# Reading a nanobody interface, mutation by mutation

The target is a YebC/PmpR family DNA-binding transcriptional regulator from Gammaproteobacteria, possibly just one domain of it: NLGTDGSVAYMFEHKGQISFAPGVDEEALMDAALEAGADDVVVNDDGSIDVFTTFADFISVNEALAAAGFKGDEAEVTMIPSTTATLDLET

The starting binder is a nanobody (VHH): QVQLQESGGGLVQAGGSLRLSCAASGSISSFLFMTWYRQAPGKQREWVATMNSEGYTEYASSVEGRFTLSRDNAKNTVYLQMNSLKPEDTAVYYCNLMTRSDYYWGQGTQVTVSS

The predicted pose of the binder on its target:
Amino acid sequence: NLGTDGSVAYMFEHKGQISFAPGVDEEALMDAALEAGADDVVVNDDGSIDVFTTFADFISVNEALAAAGFKGDEAEVTMIPSTTATLDLET
Amino acid sequence: QVQLQESGGGLVQAGGSLRLSCAASGSISSFLFMTWYRQAPGKQREWVATMNSEGYTEYASSVEGRFTLSRDNAKNTVYLQMNSLKPEDTAVYYCNLMTRSDYYWGQGTQVTVSS
């Protein structure tokens, strides 16, 4: 916990990550992932797409994407910087 | 191709403990996630806890501090130790194994916590 020291502090969260190779319909994938409850969708410079979820939602998001016709190429755990409620920048 | 068998459920008094097992059949060379879910009658499936291939664990806030995941790699088995059980923990508990390309569900084991 770093929030009490006053400067910029970040905490990291473990997230589920589902990766898609270039060539999928980016707009349709993003819409389906966010509707299913994904935390974020990142389209990379090479056209590949990464979908991030909490561990709680990982299986349900993966199931919803598969039902919509999007099967990910690779699943993994990743560390994503996040801001916690204990990080107070403006009060 | 992978079959999961949960065991260890049963009837227990509030405040008691149970240990659930999820044993995988066949060869499991790598899995990314082993997850417990539970489902009470008339409710949506609820995530309980996840362990990844490196042993990192996360728990739902409703069970954190009371439930503990562990594993025995030689037996391809994950355990859920459930302490300080409450009536609201009553549910069918399901094990899920996620590999890189597929996921598998067990049949579930009933846990009933009486007051």

The site on the target spans helical residues F55, A56, F58, I59, S60, N62 and E63, strand residues H14, D73, A75, E76 and V77, and loop residues K71 and G72. Numbering runs sequentially along each chain, without an antibody numbering scheme.

Every structure and outcome here is computed rather than measured, and may be mistaken. Each step mutates the best design so far and is compared with it. The starting nanobody has no reliable docked position.

## Step 1: F33W + N96D

Binder F33 is in CDR1 and N96 in CDR3, neither with known contacts yet. Before I order F33W + N96D, does it hurt predicted binding?

Result: Yes, predicted binding suffers. A larger ring and a new negative charge still give no settled pose, so contacts cannot explain the drop. The starting design stays.

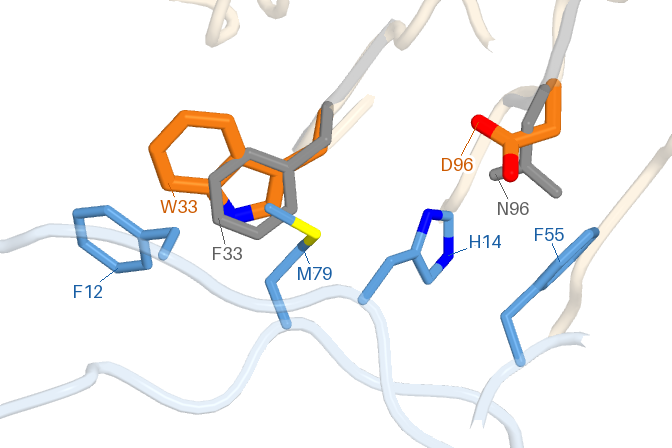
F33W + N96D near target F12, H14, F55 and M79, with the old binder laid onto the new pose; old side chains are gray, new ones orange and target residues blue. Here and below, any dashes link polar atoms that lie close in one sampled model; a bond that most other predictions lack is treated as absent in the text.

## Step 2: N52I + M98F

Binder N52 in CDR2 and M98 in CDR3 likewise have no established partners. Up, down or flat: where does predicted binding go after N52I + M98F?

Result: Up, and a credible pose appears. I52 rests against target F55 and V77, while F98 meets target F58, I59 and N62. Both plausibly help bury a hydrophobic surface, though this step cannot divide the credit. Both carry forward.

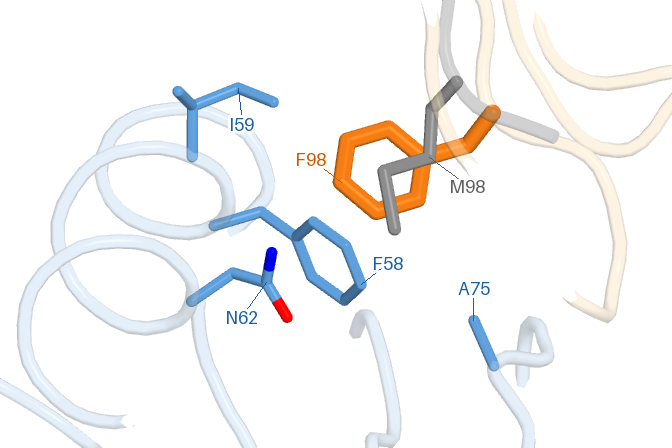
M98F beside target F58, I59, N62 and A75.

## Step 3: F33Y + I52N

Binder F33 now contacts target F55, F58 and V77, and I52 shares F55 and V77. Can I order F33Y + I52N without expecting to lose binding?

Result: No, predicted binding falls sharply and the pose becomes uncertain. Both mutations bring polar groups to the same greasy patch, where they may give up water without finding new partners. Both are dropped.

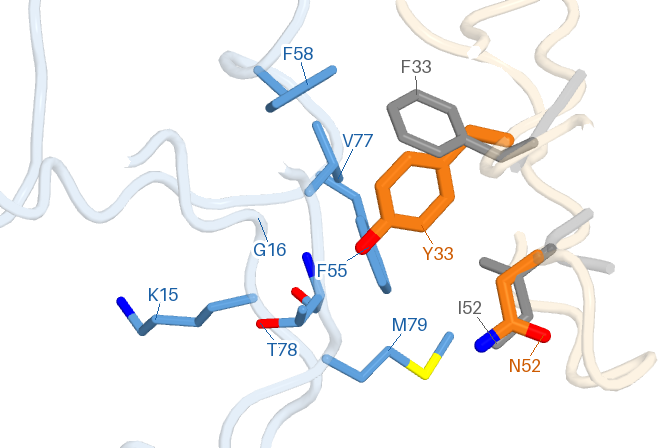
F33Y + I52N with target K15, G16, F55, F58, V77, T78 and M79.

## Step 4: Y56G + N96E

Binder Y56 in CDR2 lies against target H14 and F55, and N96 grazes target I59. How does Y56G + N96E alter predicted recognition of the target?

Result: Predicted recognition worsens, with no dependable pose. Glycine removes an aromatic contact and glutamate puts charge near a hydrophobic residue; either could be responsible. Neither is kept.

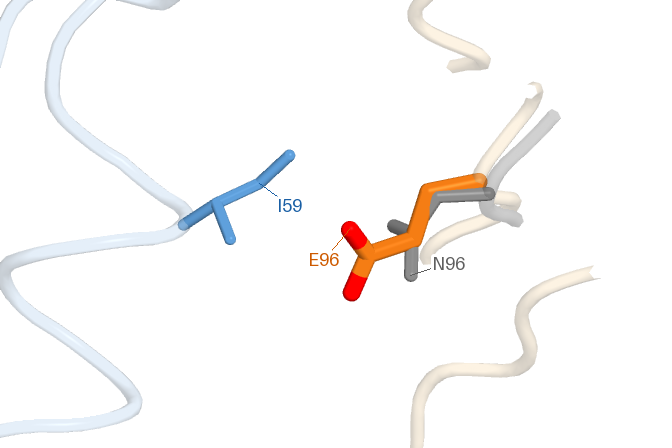
N96E beside target I59.

## Step 5: E58K + Y103Q

Binder E58 in CDR2 contacts target F55, while Y103 in CDR3 brushes target N62 and E63. Before E58K + Y103Q goes on the order sheet, does it hurt predicted binding?

Result: Yes, predicted binding suffers badly, and the binder no longer docks convincingly. A charge reversal and a lost ring arrive together, so the cause is unresolved. The pair is discarded.

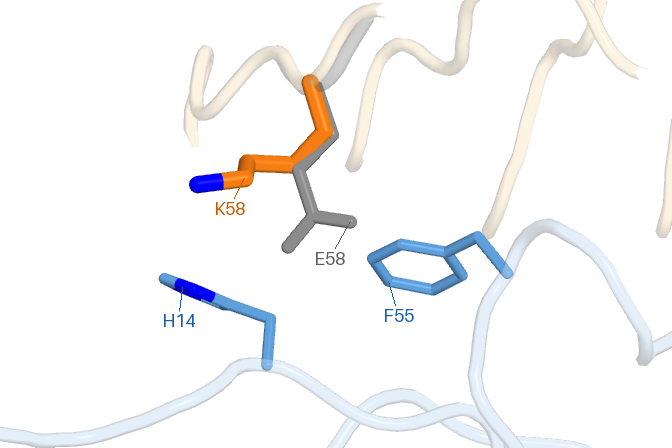
E58K near target H14 and F55, with the variant laid onto the earlier design's pose.

## Step 6: F33V

Binder F33 reaches target F55, F58 and V77. Is predicted binding up, down or flat after F33V?

Result: Down. Of those partners, V33 keeps only F58, although binder F98 picks up target A75. Valine is hydrophobic but probably too short to span the patch. F33 stays.

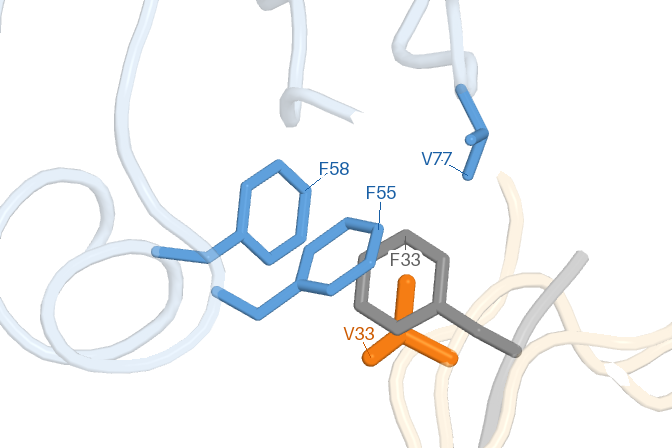
F33V with target F55, F58 and V77.

## Step 7: T50L + Y56Q

In CDR2, binder T50 touches target F55, and Y56 touches both F55 and H14. Can I order T50L + Y56Q and expect binding to hold?

Result: No, predicted binding drops steeply and the pose is unreliable. Leucine may crowd F55, or glutamine may be a poor substitute for the ring. Step 4 also lost Y56, but neither step isolates it. Both mutations are dropped.

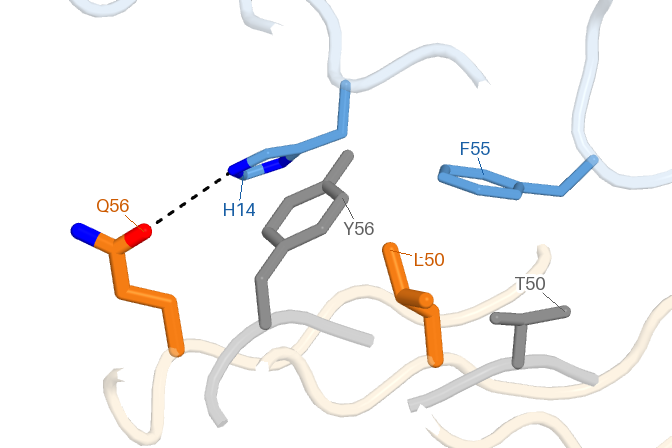
T50L + Y56Q beside target H14 and F55.

## Step 8: F33L

Binder F33 still sits against target F55, F58 and V77. What does F33L do to predicted recognition?

Result: Predicted recognition improves. L33 keeps the same partners, and CDR3 gains contacts: F98 with target A75, Y103 more firmly with target E63, and D102 through a salt bridge to target K71. Leucine seems to supply the reach valine lacks with less bulk than phenylalanine, perhaps letting CDR3 settle closer. F33L carries forward.

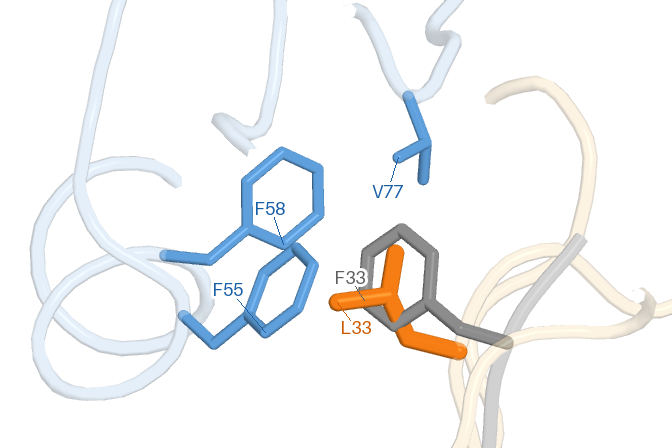
F33L with target F55, F58 and V77.

## Step 9: I52Y

Binder I52 nestles against target F55 and V77. Before I order I52Y, does it hurt predicted binding?

Result: Yes, predicted binding suffers heavily, leaving no trustworthy pose. Tyrosine is probably too large here, and its hydroxyl may lack a partner. With asparagine also appearing only in poorly docked designs, a compact hydrophobe looks the better fit. I52 stays.

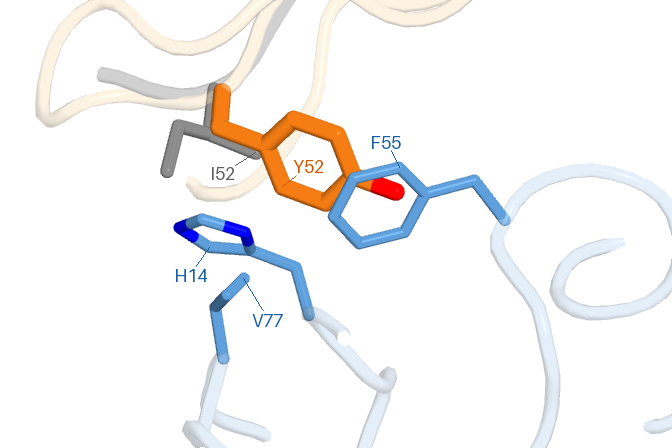
I52Y near target H14, F55 and V77, with the variant laid onto the earlier design's pose.

## Step 10: E58T

Binder E58 leans on target F55. Up, down or flat for predicted binding after E58T?

Result: Down. T58 still touches F55, but binder framework residue W105 loses its hydrogen bond to target E63. That distant loss suggests a small shift of the whole binder, though the contacts do not show why. E58 stays.

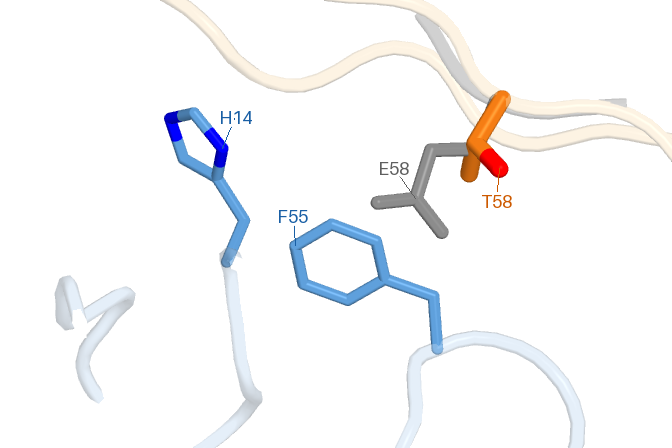
E58T beside target H14 and F55.

## Step 11: L32Y + R100K

Binder L32 in CDR1 contacts target A75 and E76, and R100 in CDR3 forms a backbone-to-backbone hydrogen bond with A75. Can I order L32Y + R100K without a predicted loss of binding?

Result: No, predicted binding plunges. Y32 contacts target E76 and V77 and hydrogen bonds to the V77 backbone, while K100 forms a salt bridge with target E74. Both leave A75, which may matter, but the contacts hardly explain so large a fall. New polar bonds do not guarantee a gain, and the pair is dropped.

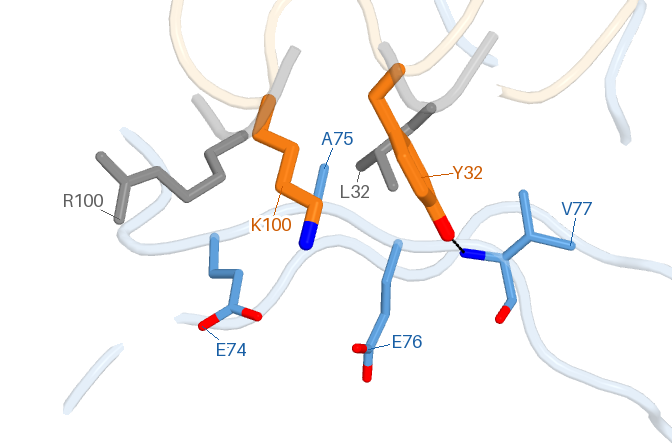
L32Y + R100K with target E74, A75, E76 and V77.

## Step 12: F98Y

Binder F98 lies among target F58, I59, N62 and A75. How does F98Y alter predicted recognition?

Result: Predicted recognition is essentially unchanged. Y98 keeps those contacts and adds a hydrogen bond to N62, which may merely repay the cost of taking its hydroxyl out of water. F98 stays.

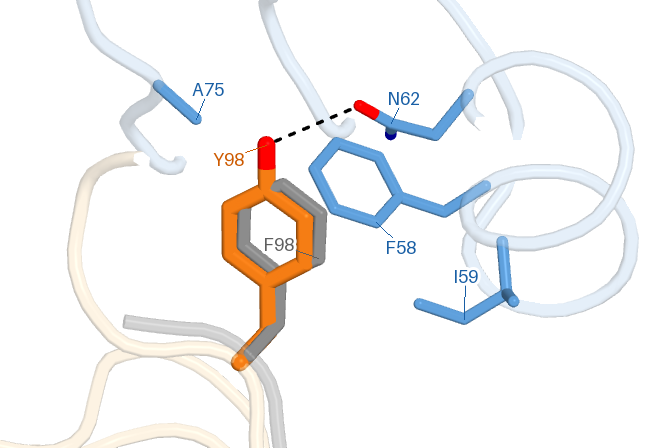
F98Y with target F58, I59, N62 and A75.

## Step 13: L32F + F98D

Binder L32 meets target A75 and E76, while F98 meets target F58, I59, N62 and A75. Before L32F + F98D goes on the order sheet, does it hurt predicted binding?

Result: Yes, predicted binding suffers severely, with no clear pose. Aspartate puts a short, charged side chain in a largely hydrophobic spot, a likely penalty, although the ring at 32 could also contribute. Neither is kept.

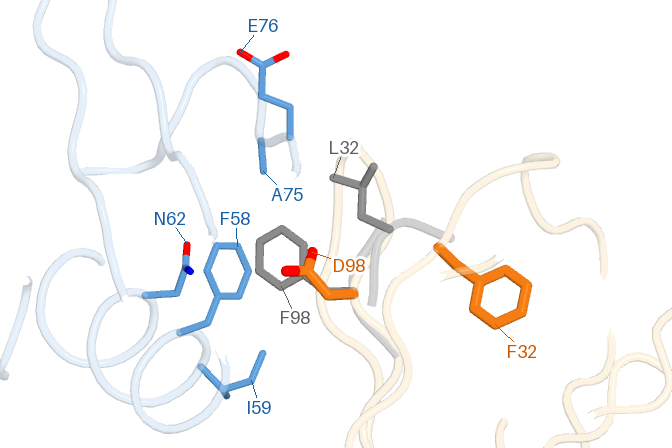
L32F + F98D near target F58, I59, N62, A75 and E76, with the variant laid onto the earlier design's pose.

## Step 14: F98L

Binder F98 bridges target A75 and the helical residues F58, I59 and N62. Does predicted binding go up, down or stay flat after F98L?

Result: Down. L98 keeps F58 and A75 but loses I59 and N62, and binder D102 loses its salt bridge to target K71. The swap that helps at 33 hurts here, apparently because this spot needs the breadth of a ring. F98 stays.

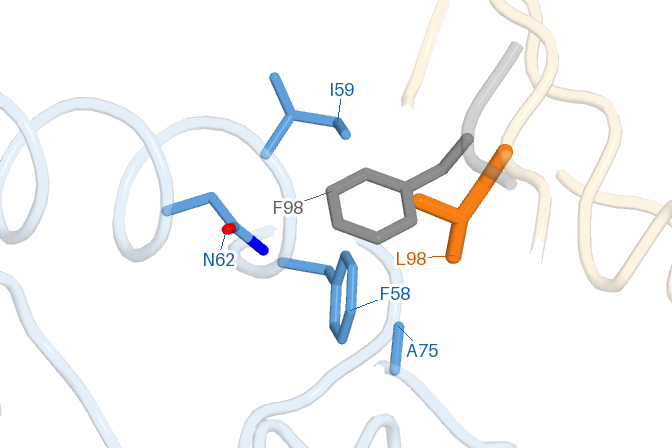
F98L with target F58, I59, N62 and A75.

## Step 15: S53N + T99Q

Neither binder S53 in CDR2 nor T99 in CDR3 touches the target consistently. Can I order S53N + T99Q without expecting weaker binding?

Result: Yes, binding is predicted to improve. Neither new residue makes a lasting contact, and binder R100 even loses its backbone hydrogen bond to target A75. The contacts do not explain the gain; an effect on loop shape is only a guess. Both carry forward.

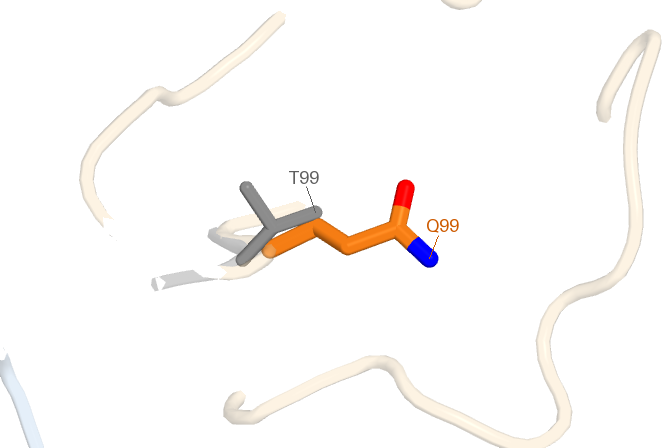
T99Q, with no target residue close enough to be drawn.

## Step 16: N96M + D102Y

In CDR3, binder N96 rests on target I59 and D102 forms a salt bridge with target K71. How does N96M + D102Y change predicted recognition?

Result: Predicted recognition worsens greatly. M96 still contacts I59, but Y102 finds no regular partner. Binder Y103 gains a hydrogen bond to target N62, while L32 loses target A75, E76 and V77. The missing salt bridge or the larger methionine may tilt the binder off the strand. Both are dropped.

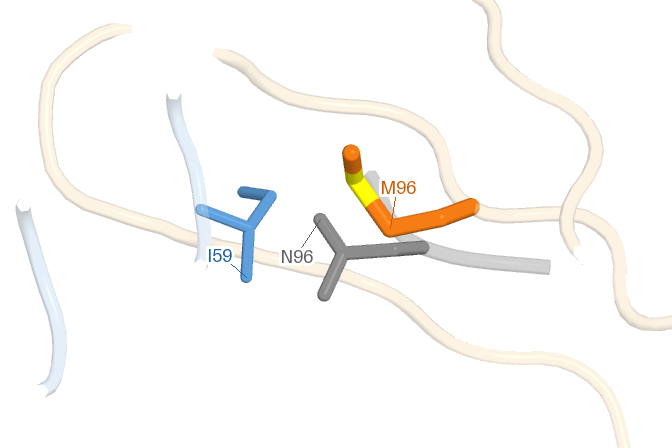
N96M beside target I59.

## Step 17: E58W

Binder E58 remains against target F55. Before I order E58W, does it hurt predicted binding?

Result: Yes, predicted binding suffers greatly. W58 contacts target H14 and F55, and binder S101 gains contact with target K71. However, binder Y56 loses H14, and L32 loses target E76 and V77. The bulky ring seems to displace its neighbor and disturb the wider fit. E58 stays.

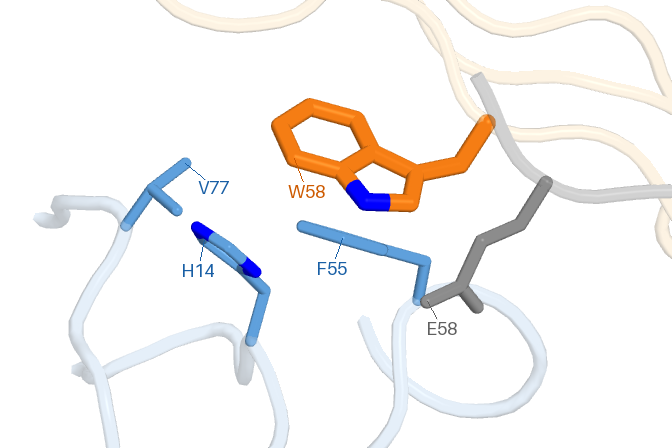
E58W with target H14, F55 and V77.

## The best design and what the target wants

The best design overall comes from step 15 and carries F33L + N52I + S53N + M98F + T99Q: QVQLQESGGGLVQAGGSLRLSCAASGSISSFLLMTWYRQAPGKQREWVATMINEGYTEYASSVEGRFTLSRDNAKNTVYLQMNSLKPEDTAVYYCNLFQRSDYYWGQGTQVTVSS

It is predicted to bind far better than the start, with a confidently modelled interface.

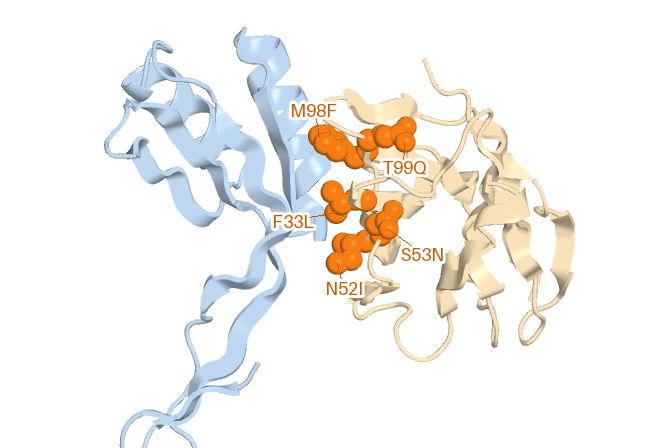
The final complex, with the target pale blue, the binder pale orange and side chains that differ from the start as orange spheres.

The predictions favor closely fitted hydrophobic side chains over target F55, F58, I59 and V77. That means leucine at binder position 33, isoleucine at 52 and an aromatic ring at 98, where phenylalanine and tyrosine do about equally well. Binder T50, Y56, E58 and framework W47 surround target F55, and glutamate beats every replacement tried at 58. Binder N96, Y103 and framework Y37 and W105 cover target I59, while L32 lies along target A75, E76 and V77.

At the rim, the modelled interface pairs opposite charges: binder D102 with target K71, and framework R45 with target E63. R45 also hydrogen bonds to target S60, and the S101 backbone to target K71. Of these, only D102 is mutated here, and never alone. N53 and Q99 are favored as a pair, for reasons that remain unclear.

The predictions argue against valine at 33, leucine at 98, and large rings at 52 or 58. More tentatively, since the evidence comes from paired mutations, they disfavor rings at 32, losing Y56, and placing polar or charged groups against the hydrophobic center. Throughout, a side chain that fits without disturbing its neighbors tends to fare better than one that simply adds a contact.